# Binding a loop-rich site on a Microbacterium DF family (seleno)protein

This site on the Microbacterium DF family (seleno)protein poses a mixed chemical problem. It consists largely of loops, where acidic side chains, apolar groups and exposed backbone lie close together, and a binder must accommodate all three. The structures and binding outcomes described here come from computation, with no experimental measurement behind them.

Target sequence: MNIELLHIAGCPSWVEAGRRVSEALREAGHDGAVLRYRLIQTEEDAAAVQFAGSPTITLNGNDLFPGSDRSDDLACRVYNTPAGLAGMPTVEQIREAITAYVD

Starting minibinder, 78 residues: GNNSKEKMKTVLVSFSVNGKPFKMLFNSPEEYKDLREYFQYAVEEMLPEYPDEEGLKILRELLKKLKEGKAEITVKER

Strand 2 of the binder pairs with the target backbone at Cys76 and Val78. Helix 1 lies against target Leu85, and the following loop reaches target Pro12, Ser13 and Glu16. Every mutation is in the binder, and each variant is compared with the incumbent, the best design so far.

## Strand 2 and its flanking contacts

Mutating lysine 23 to tyrosine and leucine 25 to serine is predicted to be very harmful. Both strand 2 residues originally pack against target Ala75 and hydrogen-bond through their backbones to Cys76, and Lys23 forms a salt bridge with target Asp73. The variant has no reliable pose. Lost charge or lost apolar cover over the paired backbones could be responsible.

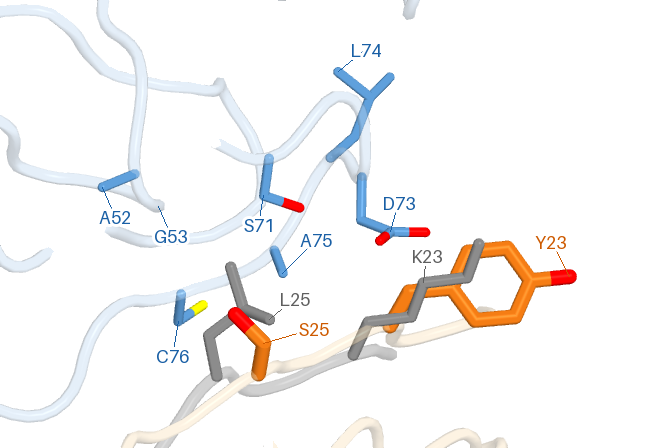
Lysine 23 to tyrosine and leucine 25 to serine, overlaid on the earlier pose near Asp73, Ala75 and Cys76, with old side chains gray, new ones orange and target residues blue. In every panel, a dashed line is a polar contact in that particular model; the discussion ignores those that don't recur across predictions.

With lysine 23 to alanine and proline 51 to isoleucine, predicted affinity decreases, and placement is uncertain. Alanine cannot reach target Asp73, while the binder's loop loses a rigid ring that rests on target Glu16 and Met88. Either change may matter.

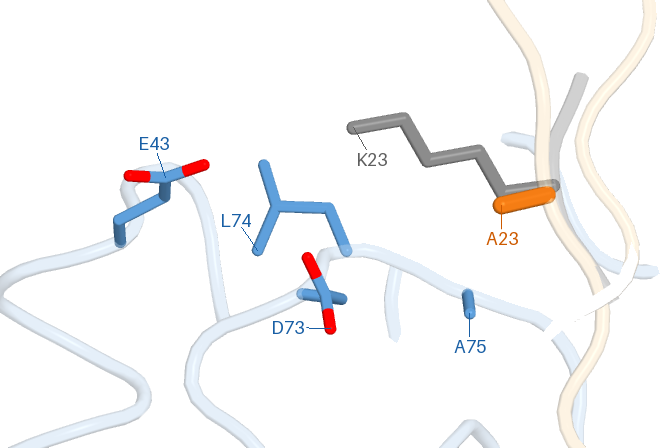
Lysine 23 to alanine, near target Asp73, Leu74 and Ala75.

Tyrosine 50 to arginine is expected to hurt. This loop tyrosine hydrogen-bonds to target Ser13 and packs against Gly87. No convincing pose emerges with arginine, suggesting that a flexible cation does not by itself replace those contacts.

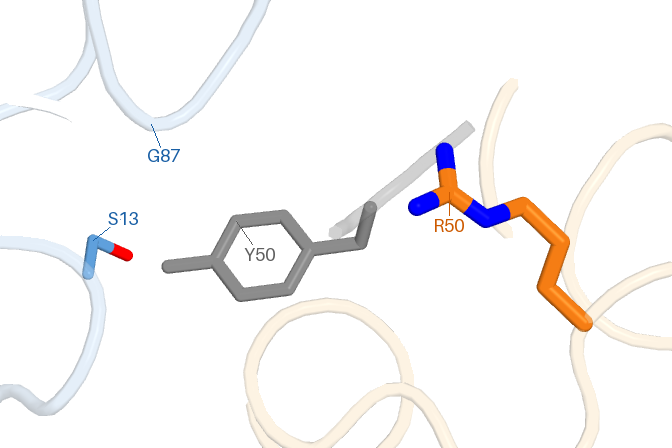
Tyrosine 50 to arginine, overlaid on the earlier pose beside target Ser13 and Gly87.

The variant combining phenylalanine 26 to tryptophan with arginine 78 to leucine is predicted to bind worse. Phe26, on strand 2, packs against target Val78, whereas the terminal Arg78 only grazes target Asp69. A larger ring might crowd the interface, but no dependable pose shows this.

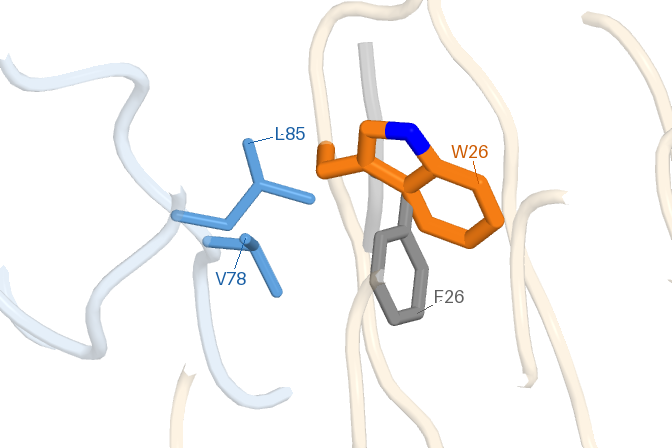
Phenylalanine 26 to tryptophan, beside target Val78 and Leu85.

For lysine 23 to serine with phenylalanine 26 to tryptophan, the predicted effect is negative. Serine is too short for the salt bridge to target Asp73, and the bulkier ring again replaces the one on target Val78. The pose is unresolved, and neither mutation is isolated.

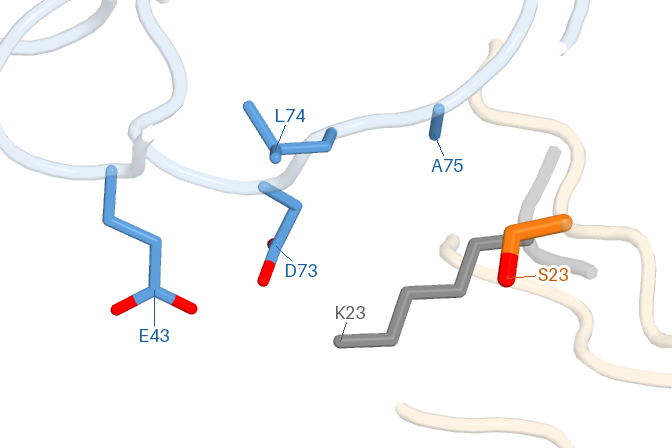
Lysine 23 to serine, near target Asp73, Leu74 and Ala75.

Predicted affinity decreases sharply with lysine 23 to aspartate and tyrosine 50 to phenylalanine. The first mutation puts a negative charge where it could repel target Asp73, and the second removes the hydroxyl that bonds to target Ser13. No trustworthy pose distinguishes these explanations.

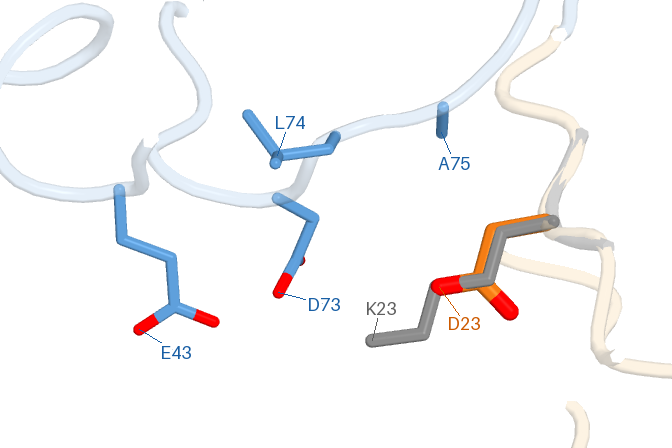
Lysine 23 to aspartate, near target Asp73, Leu74 and Ala75.

Alanine 42 to tyrosine with arginine 78 to lysine is predicted to be harmful. Ala42, in helix 1, packs against target Leu85 and may leave little room for a ring. Lysine retains the charge near target Asp69, making crowding the likelier cause, although the variant cannot be placed reliably.

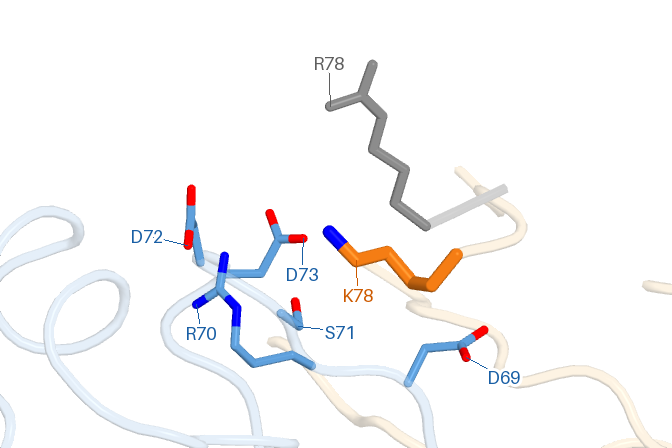
Arginine 78 to lysine, overlaid on the earlier pose near target Asp69, Ser71 and Asp73.

## The loop facing target Pro12 and Ser13

Glutamine 40 to isoleucine with aspartate 52 to methionine is predicted to be harmless, but brings no gain. Position 40, in helix 1, makes no persistent target contact with either side chain. In the loop, Met52 keeps the aspartate's packing against target Pro12 and extends to Ser13, without displacing the incumbent.

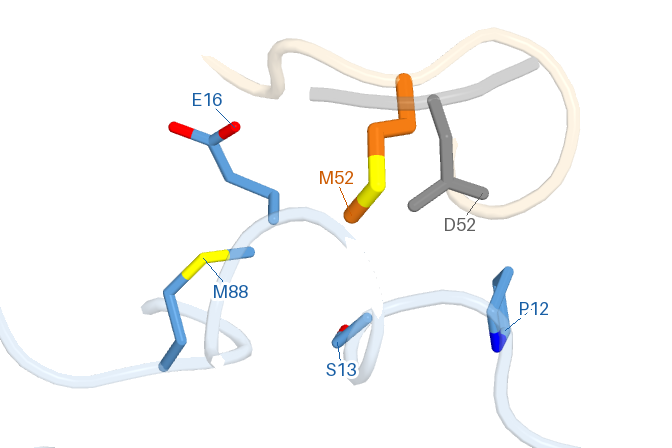
Aspartate 52 to methionine, near target Pro12, Ser13 and Glu16.

Aspartate 52 to leucine is expected to hurt. The contact with target Pro12 gives way to an uncertain pose. Since methionine appears tolerated, leucine's branched shape is a more plausible problem than its hydrophobicity.

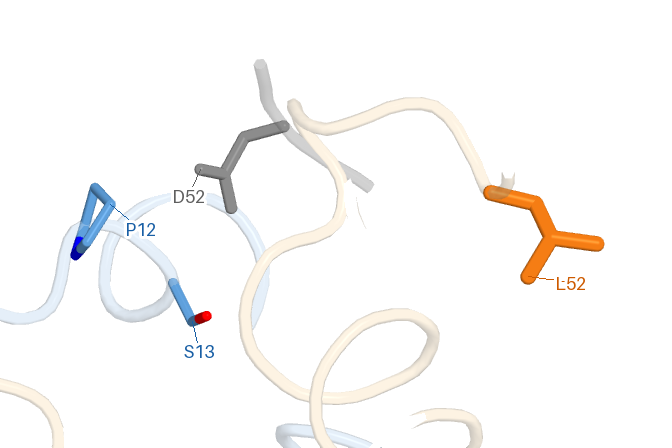
Aspartate 52 to leucine, overlaid on the earlier pose beside target Pro12 and Ser13.

The binder with tyrosine 50 to asparagine is predicted to bind worse and has no well-defined pose. The short amide probably cannot reproduce the contacts with target Ser13 and Gly87, and nothing else is changed to compensate. The starting design remains the incumbent.

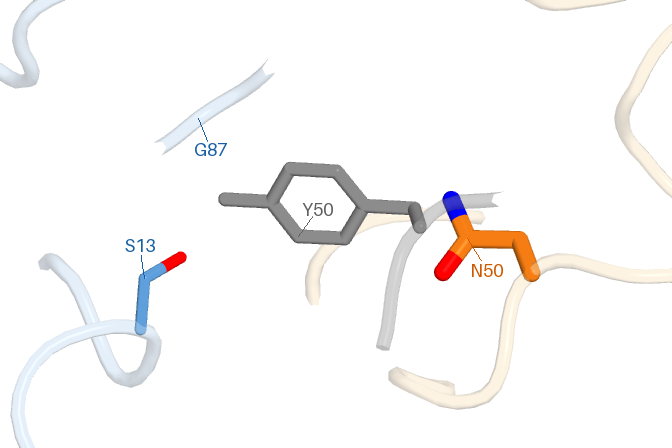
Tyrosine 50 to asparagine, overlaid on the earlier pose beside target Ser13 and Gly87.

## The strands near target Gly10 and Ala75

Phenylalanine 22 to methionine with serine 28 to alanine, both on strand 2, is predicted to be helpful. Phe22 only brushes target Gly10, and Met22 lightly touches both Gly10 and Cys76. Position 28 has no lasting contact before or after. These small differences do not explain the gain, but both mutations enter the incumbent.

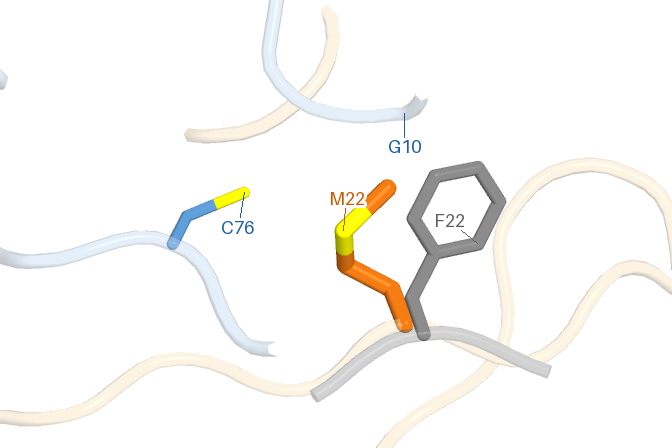
Phenylalanine 22 to methionine, beside target Gly10 and Cys76.

Reverting methionine 22 to phenylalanine while changing glutamate 54 to aspartate leaves predicted affinity about the same. Phe22 now packs against target Cys76, and the shorter acid in helix 2 still rests on target Pro12. Methionine therefore seems dispensable, though the incumbent keeps it.

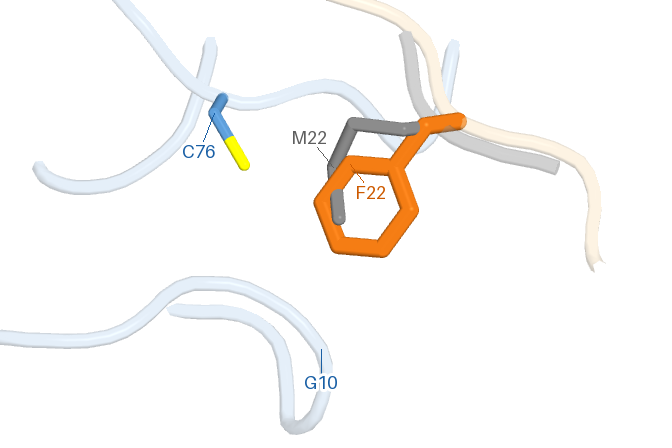
Methionine 22 to phenylalanine, beside target Gly10 and Cys76.

For leucine 12 to asparagine, the predicted effect is strongly negative, and no credible pose remains. In the incumbent, this strand 1 leucine makes only glancing contact with target Asp73 and Ala75, which hardly accounts for the loss. Asparagine suits strands poorly and may disturb the binder's own sheet.

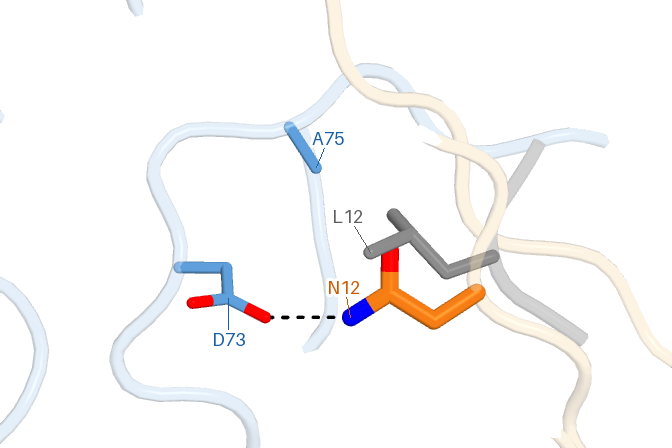
Leucine 12 to asparagine, near target Asp73 and Ala75.

## Helix 1 and the adjoining loop

With glutamate 49 to asparagine and tyrosine 50 to glutamate, predicted affinity increases greatly, and both mutations are carried forward. Glu49, in helix 1, has no stable target contact, but Asn49 hydrogen-bonds to the backbone of target Ala83 and Leu85 and packs against Ala83 and Ala86. Glu50 gives up the tyrosine's contacts with target Ser13, Ala86 and Gly87.

Elsewhere, binder Glu45 settles against target Gly84 and Leu85. The salt bridge from binder Lys23 disappears, as does the packing of Phe26 on target Leu85 and of Arg78 on target Asp69. An amide suits exposed backbone because it both donates and accepts hydrogen bonds. This new anchor may make the tyrosine unnecessary, although neither mutation is tested alone.

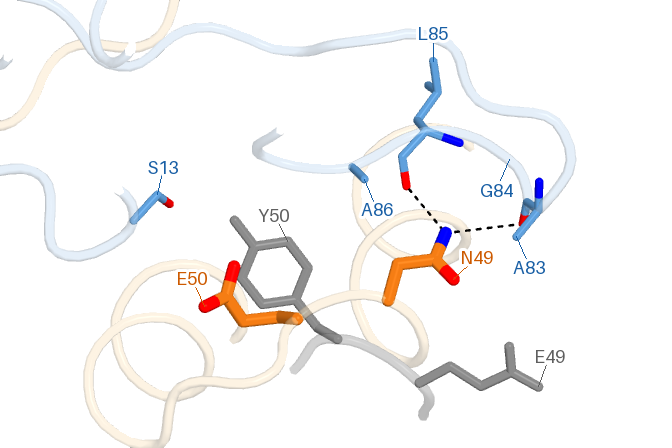
Glutamate 49 to asparagine and tyrosine 50 to glutamate, with the old binder overlaid on the new pose near target Ser13, Ala83, Leu85 and Ala86.

Aspartate 52 to glutamine is expected to help, and the variant becomes the incumbent. The loop aspartate by now scarcely meets target Pro12, whereas glutamine hydrogen-bonds to the backbone of Pro12 and Glu16 and packs against Glu16. It is unbranched near the backbone, like methionine, but adds a polar tip, which plausibly explains the gain. Binder Glu45 also gains a hydrogen bond to the target Leu85 backbone, while binder Asn27 loses its bond to target Ser68.

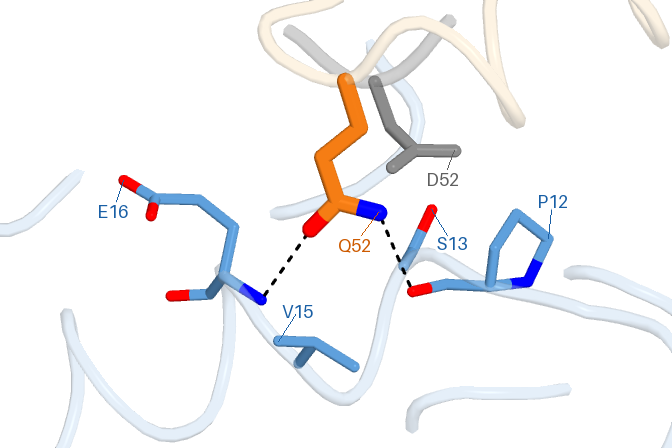
Aspartate 52 to glutamine, beside target Pro12, Ser13, Val15 and Glu16.

Lysine 5 to glycine with glutamate 44 to lysine is predicted to be harmful, so the incumbent stands. Neither position, in the N-terminal loop and helix 1 respectively, contacts the target consistently before or after. Binder Leu25 gains a backbone bond to target Val78, but Glu45 loses its bond to target Leu85. Any effect is presumably indirect, perhaps through the charge reversal beside Glu45.

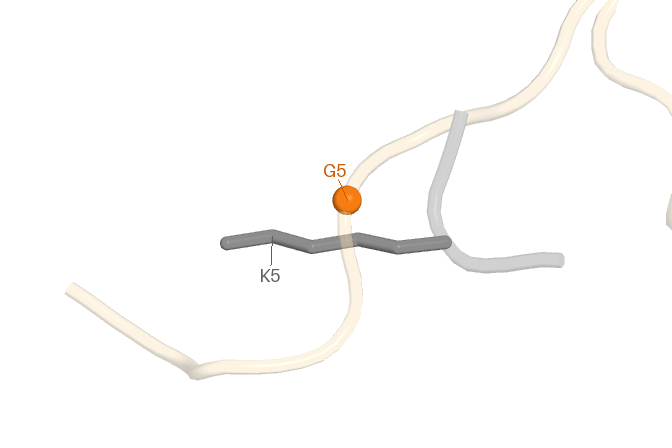
Lysine 5 to glycine, with no target residue close enough to be drawn.

## What the site asks of a binder

The best design carries Met22, Ala28, Asn49, Glu50 and Gln52. It has a confidently modelled interface and is predicted to bind far better than the start.

Final sequence: GNNSKEKMKTVLVSFSVNGKPMKMLFNAPEEYKDLREYFQYAVEEMLPNEPQEEGLKILRELLKKLKEGKAEITVKER

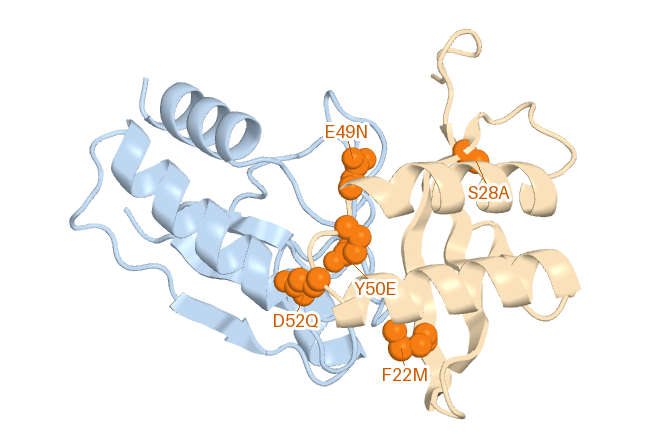
The final complex, with the target pale blue, the binder pale orange and side chains that differ from the start as orange spheres.

The predictions favor a strand paired with the target backbone at Cys76, with binder Lys23 and Leu25 covering target Ala75 and binder Met24 and Phe26 covering target Val78. Leucine is preferred at binder position 12. Along the acidic loop, binder Thr10 and Arg78 meet target Asp69, and binder Lys76 pairs with target Asp73.

They also favor amides that reach exposed target backbone: Asn49, accompanied by Glu50, at target Ala83 and Leu85, and Gln52 at target Pro12 and Glu16. Binder Glu45 and Met46 hold the loop around target Leu85, while binder Pro51, Glu54 and Ile58 pack around the target helix.

The predictions argue against asparagine at binder position 12, leucine at 52, and replacing Tyr50 without a compensating contact. Replacing Lys23, enlarging positions 26 or 42, and placing lysine at 44 also look unfavorable, though that evidence comes only from paired mutations.